Client: The target is a ferritin-like diiron domain-containing protein from Anaerovibrio: MSIFGKTKGTEMEQVIEYMAKAESDGAMMYQFLARMAREQGLPEVAKKFYNIAMQESIHSGFFSALNGKYDQNFWPLVAEIQKLEASADEKMPEMIEGLRKLGVHEAADELDTFMAQEMNHGKILAELLAEHAPELCK

The starting design is a 63-residue minibinder: MTDKEERIEMAKRMIRAVKRIIRNHPDMSEEAKRRFLQFGIWAVRRGGIAEQATKEEIEDVLQ

Folding the sequences together gives this model.
């Protein structure tokens, strides 16, 4: 029996919704801690923090699934996300330039690599849509 | 609405739901009720609200 949507519309809905957000916030915090630990020369501590962050992102997905946050027919959502990912090179340069104007060139360089990652995510999603939901391809 | 305001509102809705569940389930033992309320309080603080909200705002959420 599927867990998808089992708490949606129940008395637990808002509790589960908050837990999904709390776990997402935790994943973000542990990624920050992992980055800081690496910068302070503690790579084994950073690895543990990174692994905890991954577990909390898994927990967040579980709570979102339990609350039916997204339609189980998810290809339309993927098509929307694909457009956002693929537009990173239209949206992110202004933020990258803003960092360079502040003099934070190392951060701007790293954000530039994130932009490339977002473009690659867009490519991956386009390939998945072409294979599994070609009627949604533009 | 700001991200901070949205998180505070979500936390308020969650705490109200926890209290409502406790009130609507008289068959829960007193210990289970306490544990569930403590879960709600812990969850508020575990969420990102603790870094974004003042002490007064957190007290208001937990009220």
């Amino acid at each position: 029996m599927s867990i998808f949507g089992k708490t949606k519309g129940t008395e637990m809905e808002q509790v589960i919704e908050y837990m999904a957000k709390a776990e997402s916030d935790g994943a973000m915090m542990y990624q920050f801690l992992a980055r800081m630990a690496r910068e302070q020369g503690l790579p084994e501590v950073a690895k543990k923090f990174y692994n905890i962050a991954m577990q909390e992102s898994i927990h967040s997905g579980f709570f979102s699934a339990l609350n039916g946050k997204y339609d189980q027919n998810f290809w339309p959502l993927v098509a929307e996300i694909q457009k956002l990912e693929a537009s990173a090179d239209e949206k992110m340069p202004e933020m990258i330039e803003g960092l360079r104007k502040l003099g934070v060139h190392e951060a701007a360089d790293e954000l530039d690599t994130f932009m490339a990652q977002e473009m690659n995510h867009g490519k991956i999603l386009a390939e998945l849509l072409a294979e599994h939901a070609p009627e949604l391809c533009k | 609405m700001t991200d901070k305001e949205e998180r505070i509102e979500m936390a308020k809705r969650m705490i109200r739901a926890v209290k409502r569940i406790i009130r609507n389930h008289p068959d829960m033992s007193e210990e289970a009720k306490r544990r569930f309320l403590q879960f709600g309080i812990w969850a508020v603080r575990r969420g990102g609200i603790a870094e974004q909200a003042t002490k007064e705002e957190i007290e208001d959420v937990l009220q």

How does it sit on the target?

Consultant: Two binder helices lie against a mostly helical patch. On helix 1, Met10, Ala11 and Met14 gather around the target's Tyr18, while Arg7 forms a salt bridge with target Asp25. On helix 2, Phe39 covers target Val15 and Met19, Ala43 meets target Tyr18, and Arg46 pairs with target Glu23 and Glu56. These structures, and every effect on binding, are computed predictions rather than measurements.

Client: What happens with Ala11 to Phe and Ala17 to Lys?

Consultant: Predicted binding is reduced, so the starting design stays. In helix 1, Ala11 rests against target Tyr18, and Ala17 grazes target Glu11, Gln14 and Val15. The variant has no reliable placement. Crowding by the larger side chains is plausible, but neither edit can be singled out.

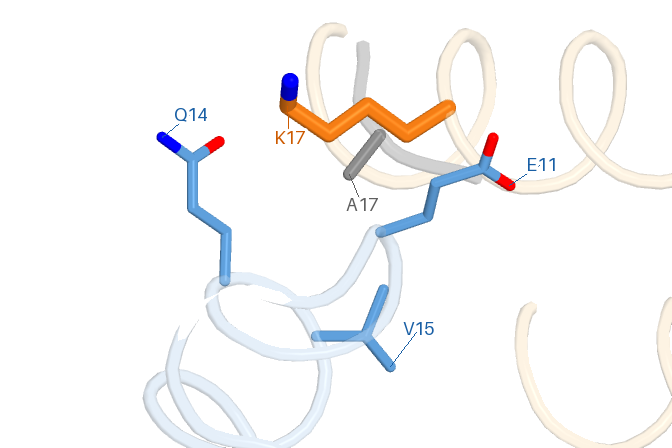
Ala17 to Lys beside target Glu11, Gln14 and Val15, with the old side chain gray, the new one orange and target residues blue. Throughout, dashed lines are the polar contacts of just the one model drawn; the text follows the consensus of the predictions, so the two can differ.

Client: And Ala50 to Tyr?

Consultant: It comes out ahead in the prediction and is carried forward. Alanine at this helix 2 position makes no lasting contact, whereas tyrosine lies across target Ala22, Asp25, Gly26 and Met29 and hydrogen-bonds to Glu56. The ring probably fills space left by the target's small alanine and glycine. Elsewhere, binder Phe36 gains contact with target Met12, while binder Trp42 leaves target Met19 and binder Val44 loses its backbone hydrogen bond to target Tyr18.

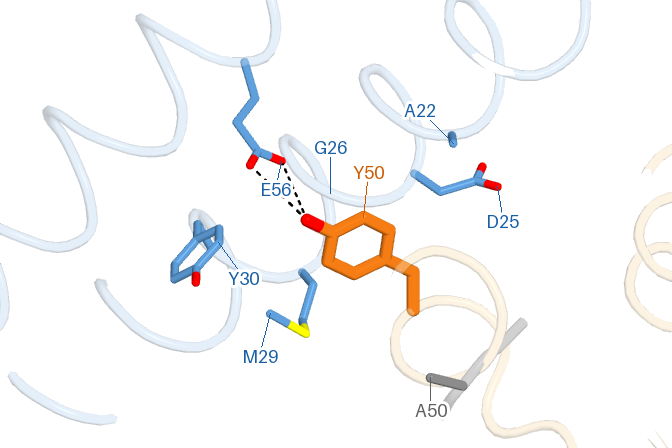
Ala50 to Tyr near target Ala22, Asp25, Gly26, Met29 and Glu56, with the old binder laid onto the new pose.

Client: What about Ala11 to Asp?

Consultant: The modelled interaction gets weaker, and the edit is dropped. No dependable bound structure emerges. The likely cost is burying a charge where the binder's methyl group meets target Tyr18.

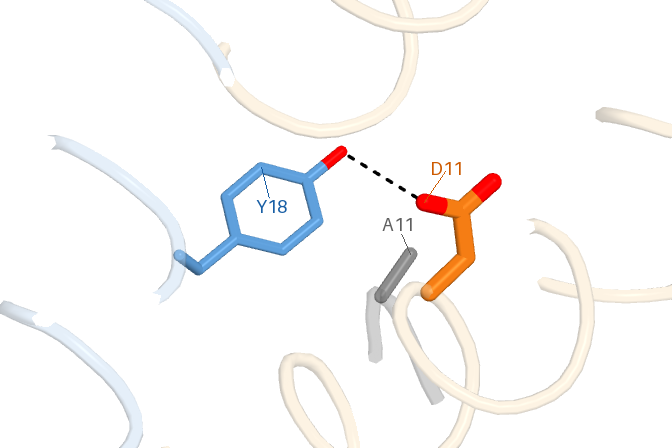
Ala11 to Asp beside target Tyr18.

Client: How do Asp3 to Asn and Val18 to Ile fare?

Consultant: Predicted binding is improved, and both helix 1 edits join the best design so far. Asp3 has no stable contact, while Asn3 brushes target Asp25, against which binder Arg7 now also settles. Binder Ile18, like the valine, only skims target Val15. Removing a negative charge near an acidic residue could help, as could the extra nonpolar bulk, but this round cannot separate them.

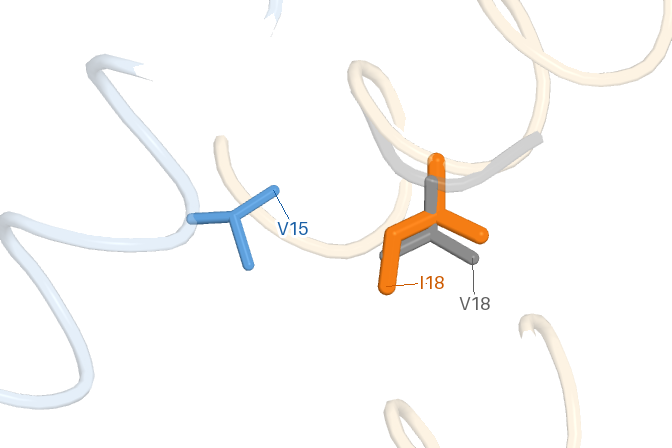
Val18 to Ile beside target Val15.

Client: What does Ala17 to Pro do?

Consultant: It is predicted to destabilize the complex greatly, so alanine stays. The light contact with target Glu11, Gln14 and Val15 gives way to an uncertain placement of the whole binder. Proline lacks the backbone hydrogen that a helix needs, so it probably distorts helix 1.

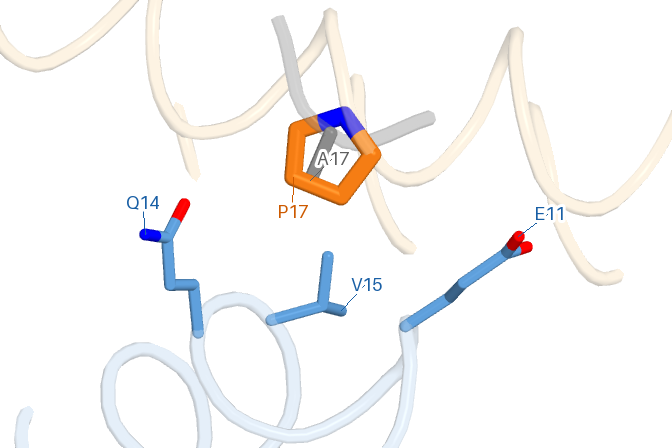
Ala17 to Pro near target Glu11, Gln14 and Val15.

Client: And Arg7 to Lys with Arg46 to Ser?

Consultant: The pair comes out behind in the prediction and is set aside. Lys7 preserves the salt bridge to target Asp25, but Ser46 loses those to target Glu23 and Glu56. Binder Tyr50 also loses its hydrogen bond to that Glu56. This suggests that the acidic patch favors a long, positive side chain, although the edit at 46 is not isolated.

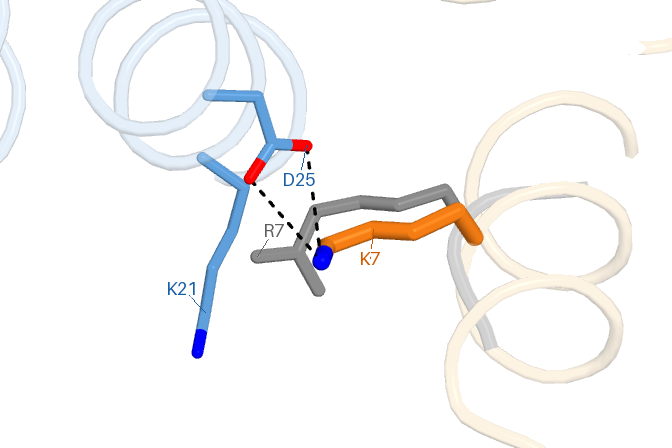
Arg7 to Lys beside target Lys21 and Asp25.

Client: What comes of Tyr50 to Leu?

Consultant: Predicted binding is reduced, and tyrosine is retained. Leucine still covers target Asp25, Gly26 and Met29, but misses Ala22 and cannot hydrogen-bond to Glu56. Nonpolar bulk alone seems a poor substitute for the ring's reach and its hydroxyl.

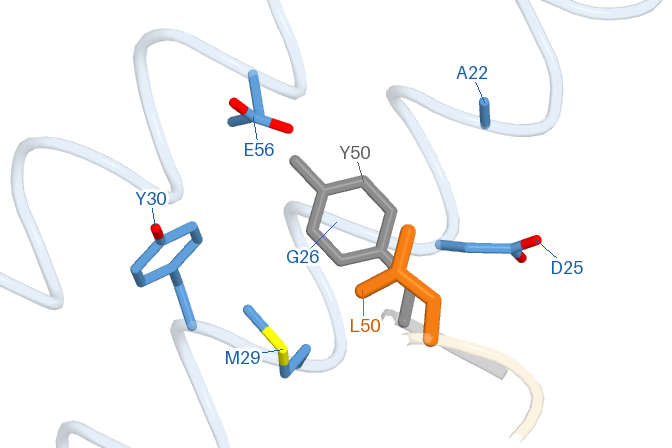
Tyr50 to Leu near target Ala22, Asp25, Gly26, Met29 and Glu56.

Client: How about Ala17 to Leu and Phe39 to Trp?

Consultant: The modelled interaction gets much weaker, and neither is kept. Binder Ala17 and Phe39 both border target Val15, with Phe39 also against target Met19. Enlarging both may overfill that region, but the variant cannot be placed with confidence, and either edit could be responsible.

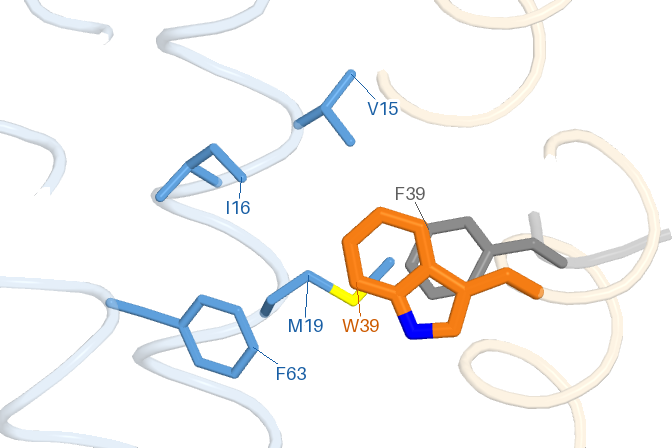
Phe39 to Trp near target Val15, Ile16, Met19 and Phe63.

Client: And Arg7 to Thr?

Consultant: This is predicted to stabilize the complex, giving a new best design so far. Arginine bridges to target Asp25 but brings its positive charge close to target Lys21. Neutral threonine hydrogen-bonds to both. Binder Asn3 now does too, and binder Glu6 leans on that lysine. Relief from repulsion and the new hydrogen bonds apparently outweigh the lost salt bridge.

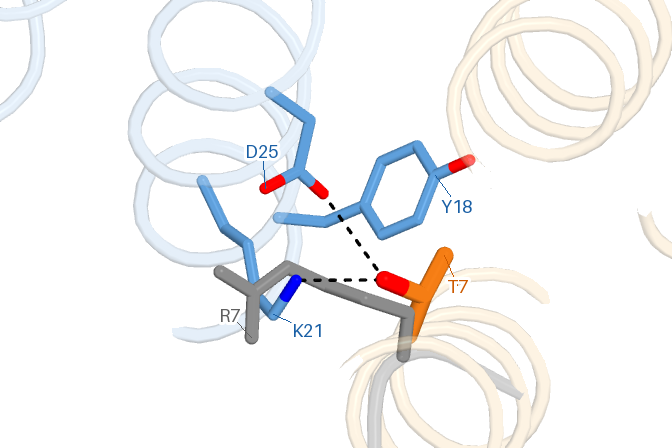
Arg7 to Thr near target Tyr18, Lys21 and Asp25.

Client: What follows from Met14 to Tyr, Ile18 to Asp and Arg46 to Lys?

Consultant: The variant falls far behind in the prediction and is discarded. It has no trustworthy pose, so only the old contacts offer clues. Tyrosine may not fit where Met14 nestles against target Val15 and Tyr18, aspartate puts a charge beside that valine, and lysine may not reproduce arginine's bridges to target Glu23 and Glu56.

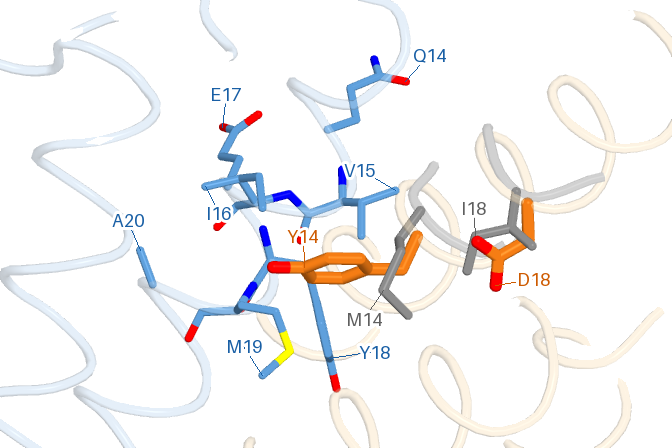
Met14 to Tyr and Ile18 to Asp near target Val15, Tyr18 and Met19, with the variant laid onto the earlier design's pose.

Client: What about Thr54 to Ser?

Consultant: Predicted binding is essentially unchanged, and threonine stays. Neither side chain at this binder loop position engages the target consistently.

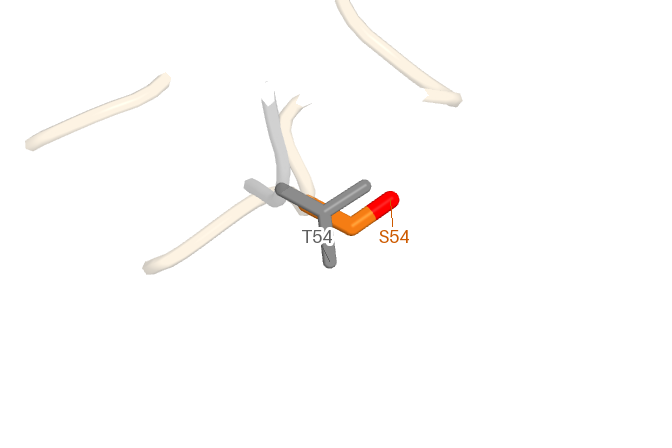
Thr54 to Ser, with no target residue close enough to draw.

Client: And Ala11 to Gly, Lys19 to Arg and Glu51 to Val?

Consultant: The modelled interaction gets stronger, and all three are carried forward. Gly11 touches target Tyr18 more lightly than alanine does, while binder Thr7 gains contact with that tyrosine. On helix 2, Val51 keeps glutamate's contact with target Asp25 without the like charge. Binder position 19 has no steady partner before or after. Less repulsion and a closer fit of helix 1 are both plausible, but no single edit can take the credit.

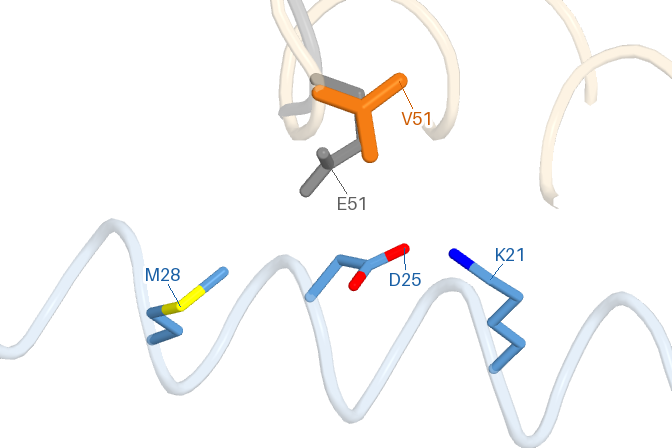
Glu51 to Val near target Lys21, Asp25 and Met28.

Client: How do Arg13 to Asn, Ser29 to Ala and Ile41 to Val do?

Consultant: Predicted binding is sharply reduced, so none is adopted. Arg13 on helix 1 lies against target Gln14, which the shorter asparagine might not reach. Ser29 in the binder's loop and Ile41 on helix 2 have no regular target contact. With no convincing pose for the variant, the cause remains open.

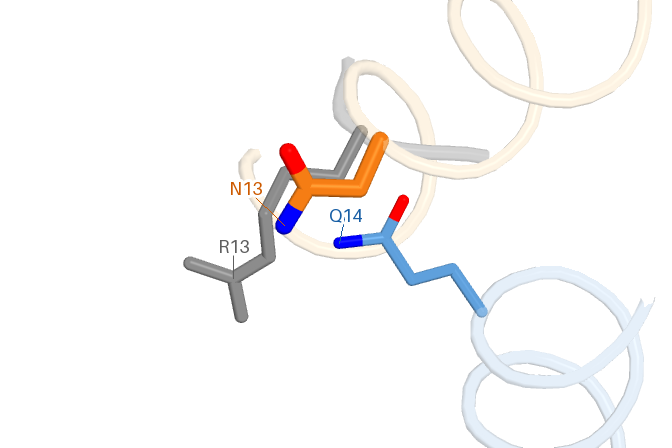
Arg13 to Asn beside target Gln14, with the variant laid onto the earlier design's pose.

Client: What about Asp27 to Glu with Ser29 to Ala?

Consultant: Together they are predicted to destabilize the complex severely, and both are dropped. Neither loop residue holds on to the target, yet the binder no longer finds a well-defined position. The contacts do not explain this.

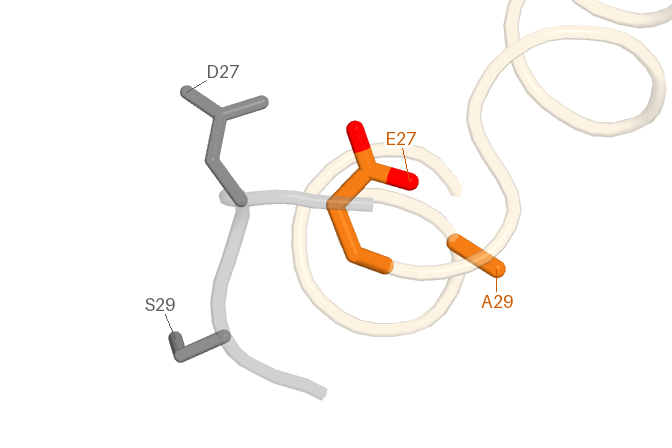
Asp27 to Glu and Ser29 to Ala, with the variant laid onto the earlier design's pose and no target residue near enough to draw.

Client: And Asp27 to Glu alone?

Consultant: It comes out about level in the prediction, so the best design so far stands. Neither acid makes a lasting target contact. This points to Ser29 to Ala as the trouble in the previous round, alone or in combination. Serine can cap the start of a helix, so it may steady helix 2, though that is an inference.

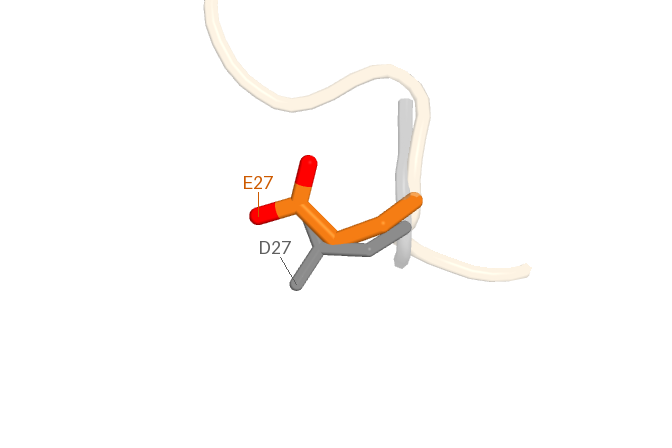
Asp27 to Glu, with no target residue within drawing distance.

Client: What does Ala43 to Ile do?

Consultant: The modelled interaction gets far weaker, and alanine is kept. Isoleucine still touches target Tyr18 and reaches Ala22, but the backbone hydrogen bond to Tyr18 disappears. Binder Phe39 also loses target Val15, and binder Asn3 loses its backbone hydrogen bond to target Lys21. The branched side chain probably wedges the surfaces apart.

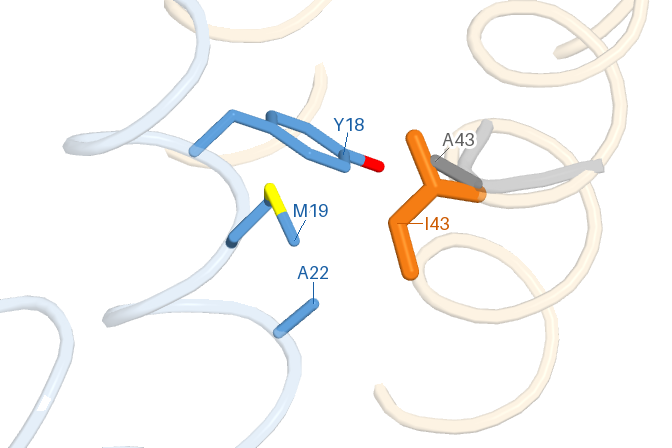
Ala43 to Ile near target Tyr18, Met19 and Ala22.

Client: Which design is best overall?

Consultant: The one combining Asp3 to Asn, Arg7 to Thr, Ala11 to Gly, Val18 to Ile, Lys19 to Arg, Ala50 to Tyr and Glu51 to Val. It comes out far ahead of the start in the prediction, with a confidently modelled interface.

Its sequence is: MTNKEETIEMGKRMIRAIRRIIRNHPDMSEEAKRRFLQFGIWAVRRGGIYVQATKEEIEDVLQ

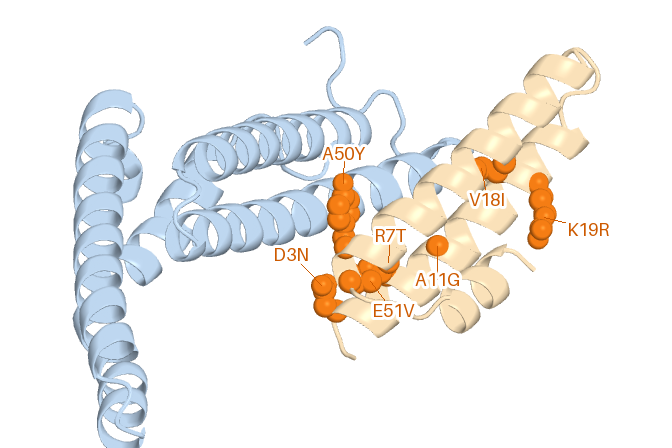
The whole final complex, with the target pale blue, the binder pale orange and side chains that differ from the start as orange spheres.

Client: So what does this target want from a binder?

Consultant: The predictions favor nonpolar cover over target Val15, Tyr18 and Met19, supplied by binder Met10, Met14, Ile18 and Phe39, with small residues at binder positions 11, 17 and 43. They favor tyrosine at binder position 50, for both its ring and its bond to target Glu56, and probably arginine at 46, facing target Glu23 and Glu56. Target Lys21 and Asp25 carry opposite charges side by side, and appear best served by neutral partners: hydrogen-bonding Thr7 and Asn3, with Val51 nearby.

In the binder, the predictions argue against aspartate at 11, proline at 17 and bulk at 43. Less directly, they argue against replacing Ser29, which seems to matter despite having no steady contact with the target.